# Changing a minibinder against PilT, one variant at a time

The target is the twitching motility protein PilT from Eubacteriales, possibly a single domain of it.

Target sequence: MVEYITGIKGIGKTRIMAEAAVSTAETSGGNVVYVDCTDKLFKELPRSIRLINAKDYDIDGISALSGFLMGLCASDYDLTDIFVDSALDMFEADQAEIDEFLQIIARASKTTGVNFHFSISDVKTPELAYQSVSE

Starting binder: SREEKRMELAKKMFELAFETHFEELLRRVIKVKEEGGSREEIEKEVERFRRDFREFLDVFLENFIEQLSQ

All structures and binding outcomes here are computational estimates, and none has been measured.

## Met13Ile + Phe64Gln + Gln70Trp

Met13, in the binder's first helix, nestles among target Met70, Ala74, Ala108, Thr111 and Thr112. Binder Phe64 and Gln70 make no lasting contact. The way I see it, this variant is a large predicted loss for binding, with no reliable placement on the target. Branched isoleucine may fit poorly where flexible methionine reaches in, though the other changes could contribute. The starting design remains the current lead.

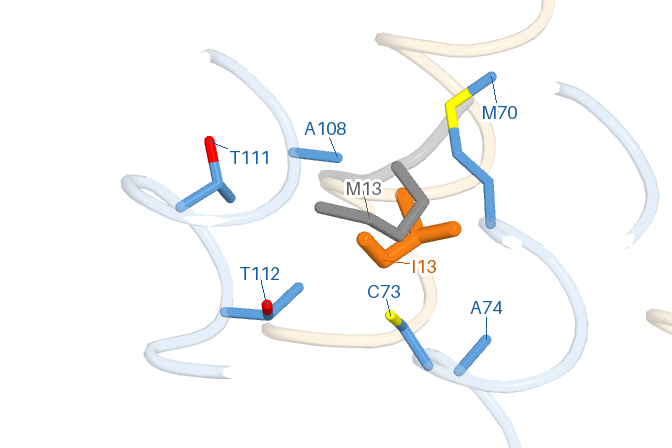
Met13Ile is shown near target Met70, Ala74 and Ala108, with the old side chain gray, the new one orange and target residues blue. Only one of the repeated predictions is pictured each time, with dashes for its possible hydrogen bonds; the text follows the consensus of the predictions, so the two can differ.

## Lys5Phe + Arg6Met + Glu24Lys + Leu68His

Binder Lys5 rests on target Tyr77, Arg6 grazes target Ala74 and Ser75, Glu24 meets target Glu100, and Leu68 has no regular partner. With these changes, the binder is predicted to bind far more loosely. No dependable complex emerges, so the contacts cannot say why.

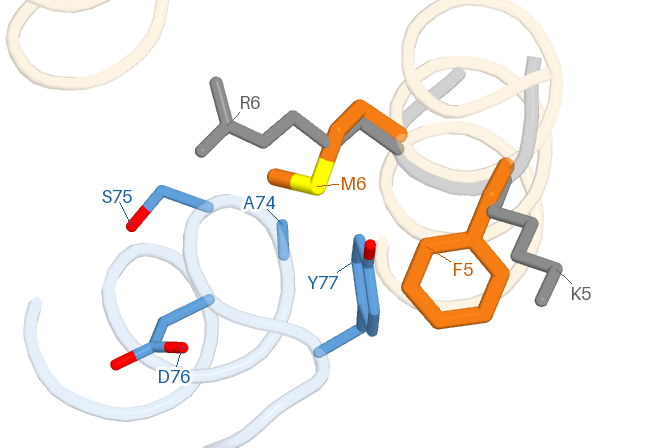
Lys5Phe and Arg6Met are overlaid on the earlier pose beside target Ala74, Ser75 and Tyr77.

## Arg2Asn + Glu24Asp + Val59Thr

Binder Arg2 hydrogen-bonds to target Tyr77 and forms a salt bridge with target Asp78. Binder Glu24 touches target Glu100, while Val59, in the second helix, lies against target Ala64 and Phe68. Checked in silico, this looks like a wash, and the current lead stays.

Asn2 keeps the hydrogen bond but loses the bridge, Asp24 sits near the like-charged target Glu100, and binder Lys5 leaves target Tyr77. Thr59 adds hydrogen bonds to the target backbone at Ala64 and Phe68. Gains and losses may cancel.

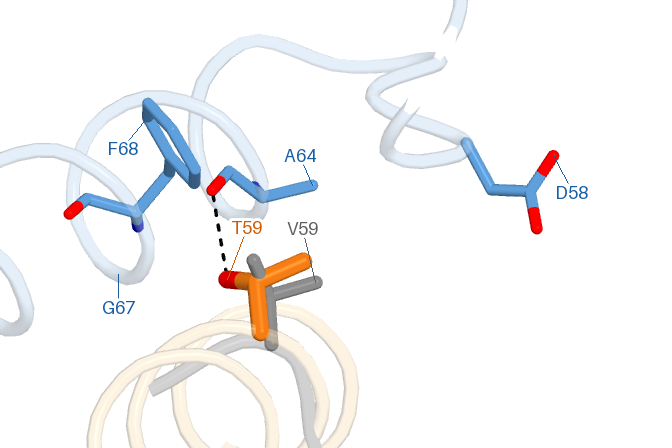
Val59Thr is shown with target Ala64, Gly67 and Phe68.

## Leu16Ile + Glu19Phe + Asp52Ser + Glu55Lys

Binder Leu16 presses against target Met70 and Arg107. The three acidic residues make only glancing contact: Glu19 with target Arg107, Asp52 with target Ser63, and Glu55 with target Ser63 and Ala64. What happens to predicted binding is that it goes down sharply, leaving no credible pose. Branching nearer the backbone at position 16 might spoil packing, but three charges also disappear.

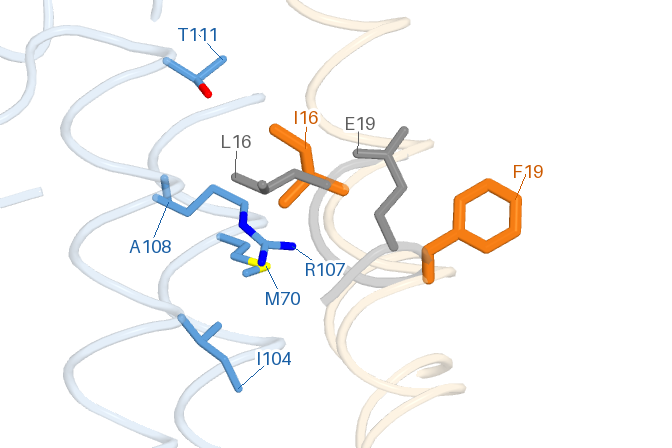
Leu16Ile and Glu19Phe are shown near target Met70, Ile104 and Arg107.

## Leu9Val + Leu16Tyr + Glu19Asp + Arg28Asn

Along the binder's first helix, Leu9 contacts target Ala74 and Tyr77, Leu16 contacts target Met70 and Arg107, Glu19 brushes that arginine, and Arg28 pairs with target Glu100. I read the prediction as a heavy loss for binding. Without a trustworthy complex, the shorter side chain at position 9 and the removed charge pair are only suspects.

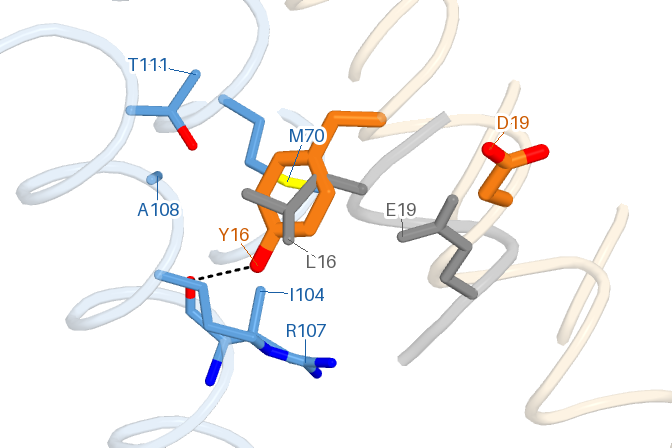
Leu16Tyr and Glu19Asp appear beside target Met70, Ile104 and Arg107.

## Met13Leu + Phe56Leu

Binder Met13 and Phe56 approach target Met70 from different helices, with Phe56 also covering target Ser66 and Gly67. Once both become leucine, the modelled binder holds far more loosely and finds no convincing pose. Both replacements are hydrophobic, which suggests that reach or shape matters at one or both sites.

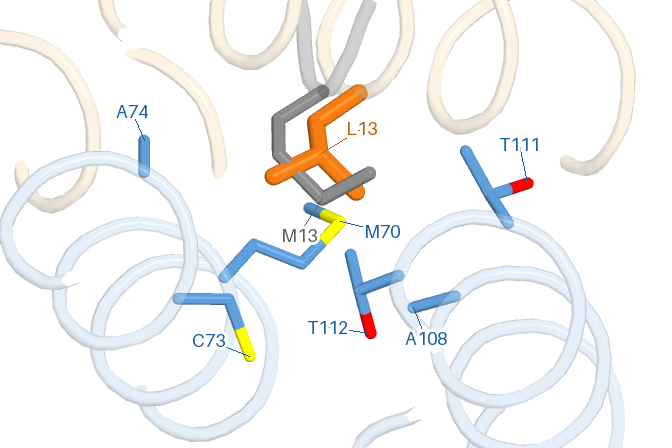
Met13Leu is shown among target Met70, Ala74, Ala108 and Thr112.

## Glu19Gly + Phe60Gln

Binder Glu19 skims target Arg107, while Phe60 lies across target Gly67, Met70, Gly71 and Ala74. In silico, this looks like a major downgrade, with the placement unresolved. Glycine and alanine leave a shallow surface that a ring can cover, and polar glutamine probably covers it poorly. The new glycine may also weaken the binder's helix.

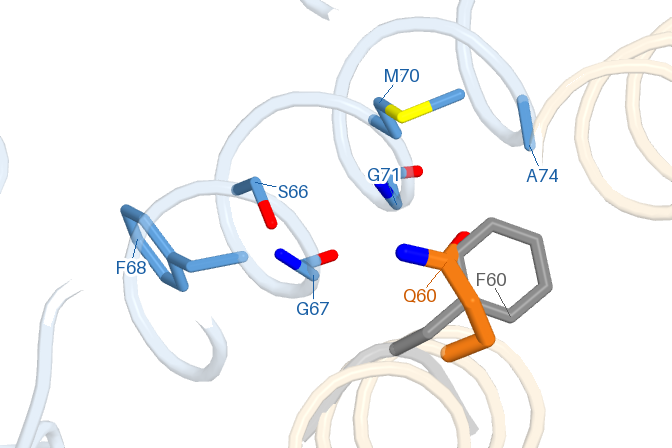
Phe60Gln is overlaid on the earlier pose near target Gly67, Met70, Gly71 and Ala74.

## Lys12Arg + Glu19Asp + Asp52Asn + Leu68Phe

Binder Lys12 leans on target Thr111, Glu19 and Asp52 lightly touch target Arg107 and Ser63 respectively, and Leu68 has no stable contact. Predicted binding falls steeply, and no reliable pose remains. The changes look chemically mild, and the old contacts do not explain so large a drop.

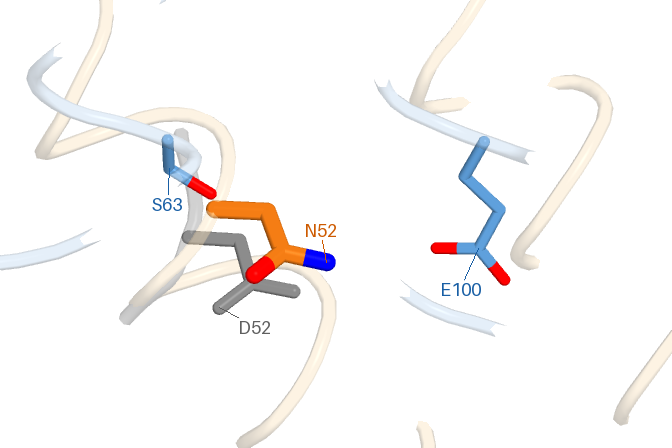
Asp52Asn is superimposed on the earlier pose with target Ser63 and Glu100.

## Leu9Trp + Glu66Asp

Binder Leu9 sits against target Ala74 and Tyr77, and Glu66 just reaches target Tyr57. As I see it, this is a non-event for predicted binding, and it is not carried forward.

Trp9 keeps leucine's partners, adds target Thr112 and hydrogen-bonds to the backbone of target Cys73. The binder shifts, gaining polar contacts with target Asp60, Ser63 and Ser66, while its Arg2 leaves target Tyr77 and its Lys12 leaves target Thr111. The larger ring seems tolerated through an exchange of contacts.

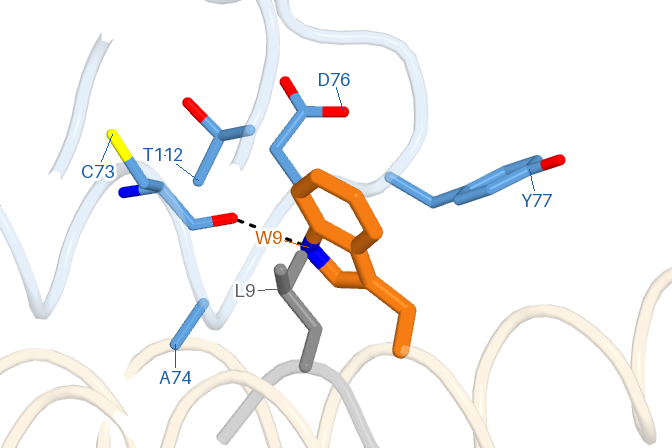
Leu9Trp is shown with target Cys73, Ala74, Tyr77 and Thr112.

## Lys12Pro + Glu55Trp + Phe60Ile

Binder Lys12 touches target Thr111, Glu55 grazes target Ser63 and Ala64, and Phe60 covers the patch around target Gly71. With this variant, the binder is expected to bind much more loosely, and its position is uncertain. Proline lacks the backbone hydrogen a helix needs, making it one plausible cause; losing the ring at position 60 is another.

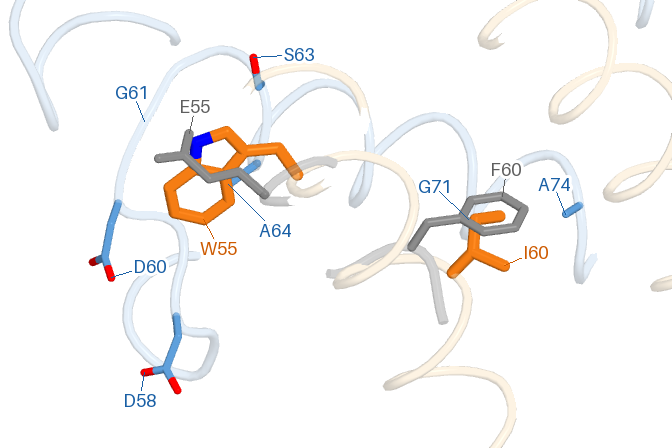
Glu55Trp and Phe60Ile are placed on the earlier pose near target Ser63, Ala64, Gly71 and Ala74.

## Thr20Ser + Gln67Asn

Binder Thr20 contacts target Ile104 and hydrogen-bonds to target Arg107, while Gln67 rests on target Ser75. Checked in silico, the pair looks like an upgrade, and it becomes the current lead. Each side chain loses a carbon yet keeps its polar group and its partners, so the contacts leave the gain unexplained.

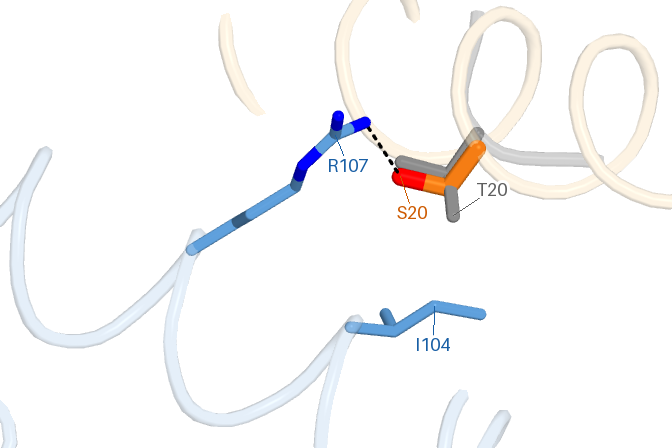
Thr20Ser is shown beside target Ile104 and Arg107.

## Phe14Ile + Leu16Phe + Glu55Val

Binder Phe14 has no consistent target partner, Leu16 meets target Met70 and Arg107, and Glu55 skims target Ser63 and Ala64. What happens to computed binding is that it goes up, and all three changes join the current lead.

Phe16 extends its contacts to target Ile104 and Ala108, and Val55 meets target Phe68. The binder shifts, gaining a hydrogen bond from its Glu24 to target Ser63, while its Ser20 and Glu23 lose their polar links to target Arg107. Broader hydrophobic packing plausibly outweighs those losses, though no single change can take the credit. The earlier tyrosine at position 16 also supplied a ring, but with a hydroxyl and different accompanying changes.

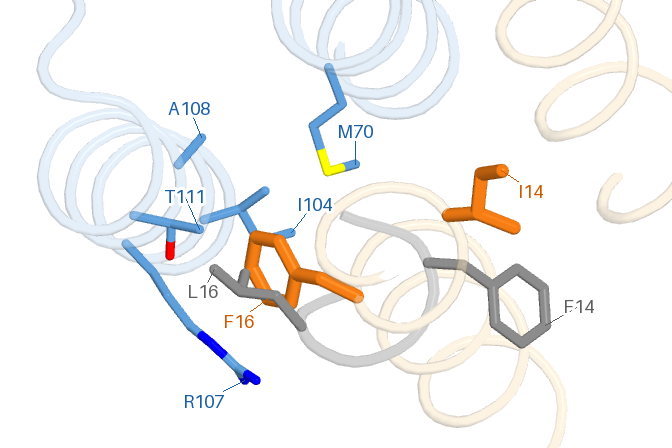
Leu16Phe and Phe14Ile are shown with target Met70, Ile104, Arg107 and Ala108.

## Leu9Ile + Glu19Leu + Phe60Tyr + Glu62Tyr

In the current lead, Leu9 contacts target Tyr77, Thr111 and Thr112, and Glu19 forms a salt bridge with target Arg107. Binder Phe60 now lies on target Ala74 and Ser75, and Glu62 hydrogen-bonds to target Tyr57. The way I see it, this is a large predicted loss.

Ile9 retains only target Thr112, Leu19 loses the bridge, and Tyr62 makes only faint contact. Tyr60 keeps the old ring's partners. The scattered losses probably outweigh a new bridge from binder Arg6 to target Asp78.

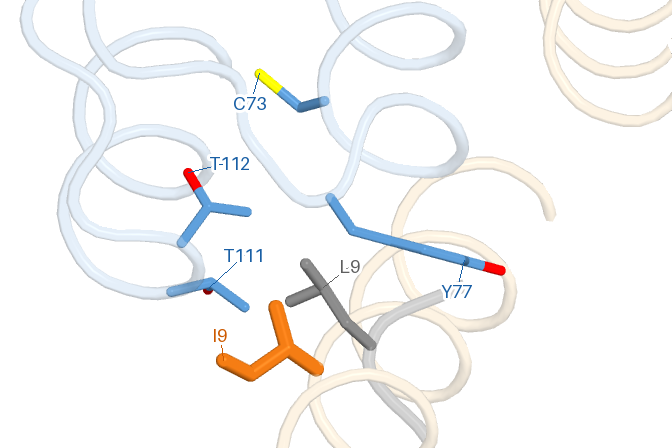
Leu9Ile is shown near target Tyr77, Thr111 and Thr112.

## Phe56Val + Val59Ile

Binder Phe56 now covers target Gly67, Met70, Gly71 and Ala74, while Val59 fits against target Tyr57, Phe68, Gly71 and Leu72. Once these changes are made, the binder is predicted to hold far more weakly, with no dependable pose. Valine may be too short to replace the ring, and isoleucine may crowd the neighbouring site.

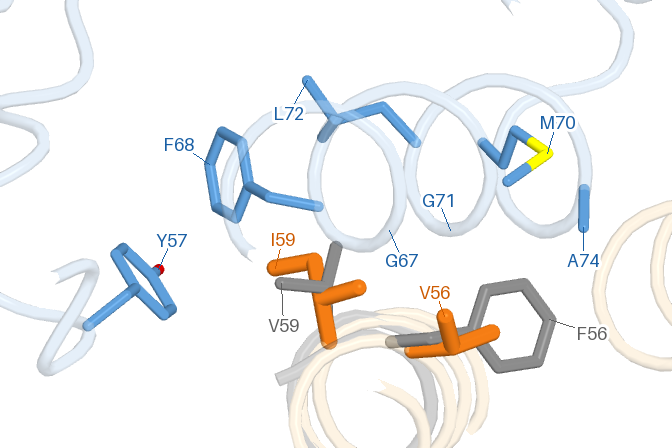
Val59Ile and Phe56Val appear with target Phe68, Met70, Gly71 and Leu72.

## Arg2His + Phe60Gln is not the same as Lys12Met + Ser20Tyr + Asp52Pro + Phe60Ala

Taking the four-change variant first, binder Lys12 grazes target Thr111, Ser20 touches target Ile104, and Phe60 rests on target Ala74 and Ser75. Binder Asp52 hydrogen-bonds to target Ser63, near the like-charged target Asp60. In silico, this looks like a severe downgrade.

Met12 reaches target Ala74 and Tyr77, and Tyr20 spreads over target Met70, Ile104, Arg107 and Ala108. However, Ala60 scarcely reaches the surface, Pro52 loses the hydrogen bond, and binder Arg2 loses its salt bridge. The added contacts may be unable to offset a missing ring and a proline within a helix.

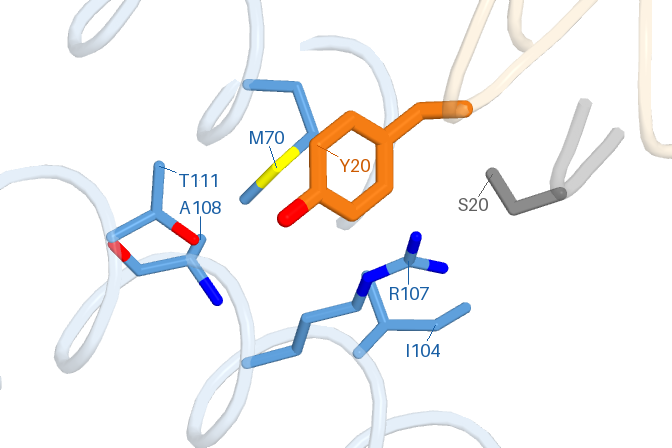
Ser20Tyr is shown among target Met70, Ile104, Arg107 and Ala108.

## Arg2His + Phe60Gln

Binder Arg2 pairs with target Asp78, and Phe60 contacts target Ala74 and Ser75. Modelled binding goes far down, with no credible placement. An earlier variant lost the same salt bridge without a net cost, so suspicion falls mainly on losing the ring, although the current lead has changed since then.

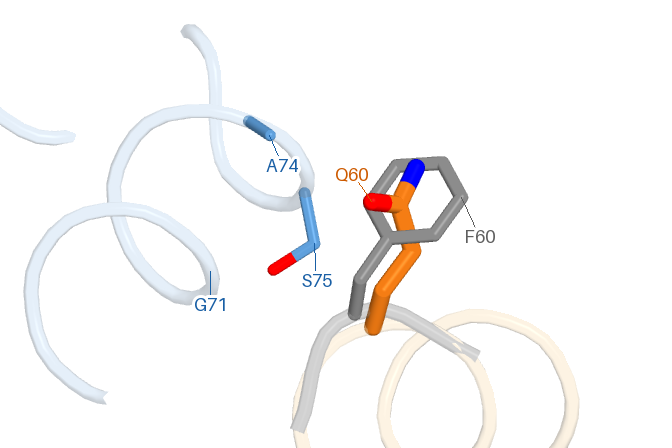
Phe60Gln is shown beside target Gly71, Ala74 and Ser75.

## Glu34Arg + Val59Thr + Asn63His + Glu66Tyr

Binder Glu34 and Glu66 have no lasting target contacts. Val59 sits by target Tyr57, Phe68, Gly71 and Leu72, and Asn63 hydrogen-bonds to target Arg50 and Ser75. I read this as a predicted gain for binding, and all four changes enter the current lead.

His63 hydrogen-bonds to target Arg50 and Tyr57 and lies against target Ile52 and Leu72. Tyr66 leans on target Arg50, Thr59 keeps most of valine's partners, and Arg34 stays out of contact. The two rings probably help by extending packing onto the target's strand residues, but their effects are not separated.

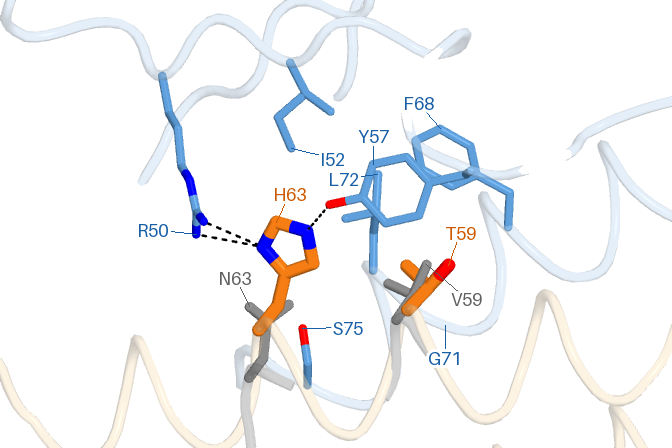
Val59Thr and Asn63His are shown with target Arg50, Ile52, Tyr57 and Leu72.

## Lys12Tyr + Asn67Tyr

Binder Lys12 touches target Thr111, while Asn67 contacts target Asp76 and hydrogen-bonds to the backbone of target Ser75. With both tyrosines in place, the binder is predicted to bind more loosely. Each keeps its packing partner, but the backbone hydrogen bond disappears and binder Met13 loses target Thr111. A compact amide may suit position 67 better than a bulky ring.

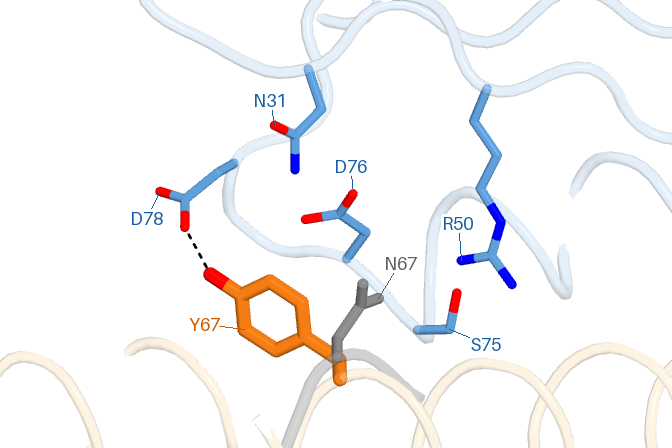
Asn67Tyr is shown near target Arg50, Ser75 and Asp76.

## Met7Leu + Ser20Thr + Asp52Asn

Binder Met7 has no regular partner, Ser20 brushes target Met70 and Ile104, and Asp52 lies on target Ser63 and Ala64, close to target Asp60. Checked in silico, this looks like a wash, so the current lead stands.

Thr20 makes fuller contact and Asn52 removes the like-charge pairing, while binder His21 loses a hydrogen bond to the backbone of target Ser63. These effects may balance, and the result cautions against crediting the earlier gain to serine alone.

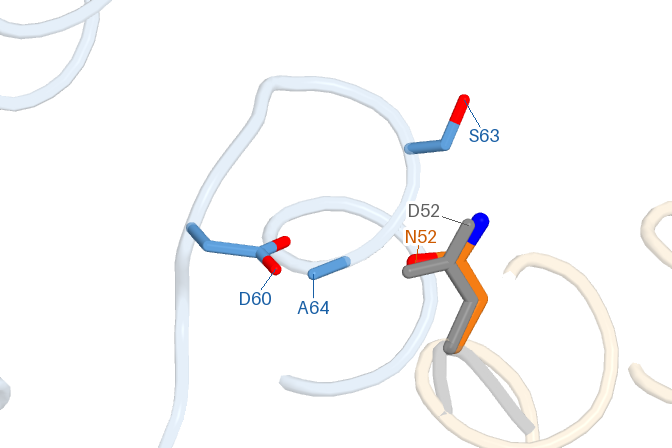
Asp52Asn is shown with target Asp60, Ser63 and Ala64.

## The resulting design

The best design overall carries Phe14Ile + Leu16Phe + Thr20Ser + Glu34Arg + Glu55Val + Val59Thr + Asn63His + Glu66Tyr + Gln67Asn. Its predicted binding is far better than that of the starting design, and its interface is modelled with confidence.

Final sequence: SREEKRMELAKKMIEFAFESHFEELLRRVIKVKREGGSREEIEKEVERFRRDFRVFLDTFLEHFIYNLSQ

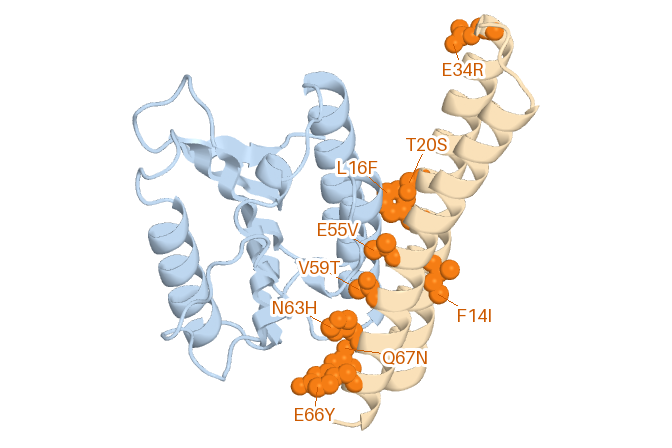
The whole complex shows the target in pale blue and the binder in pale orange, with side chains that differ from the start as orange spheres.

## What PilT wants from a binder

The predictions favor a hydrophobic core over the target's helices. Flexible binder Met13 reaches among target Met70, Ala74 and Ala108, and Phe16 spans target Met70 and Ile104. Binder Phe56 and Phe60 cover the stretch from target Gly67 to Ser75. Beside them, compact binder Val55 and Thr59 fit against target Phe68, while position 9 appears to accept leucine or tryptophan by target Tyr77.

At the rim, the predictions favor side chains that can both pack and hydrogen-bond: binder His63, accompanied by Tyr66, near target Arg50, and Asn67 at the backbone of target Ser75. Binder arginines 2, 27 and 51 complement target Asp78, Glu100 and Asp60, respectively.

The predictions argue against prolines within the helices, paired tyrosines at binder positions 12 and 67, and replacing binder Met13, Phe56 or Phe60. Every variant that alters one of those three has far worse predicted binding, even with a similar side chain. Because changes always come in groups, these preferences remain inferences.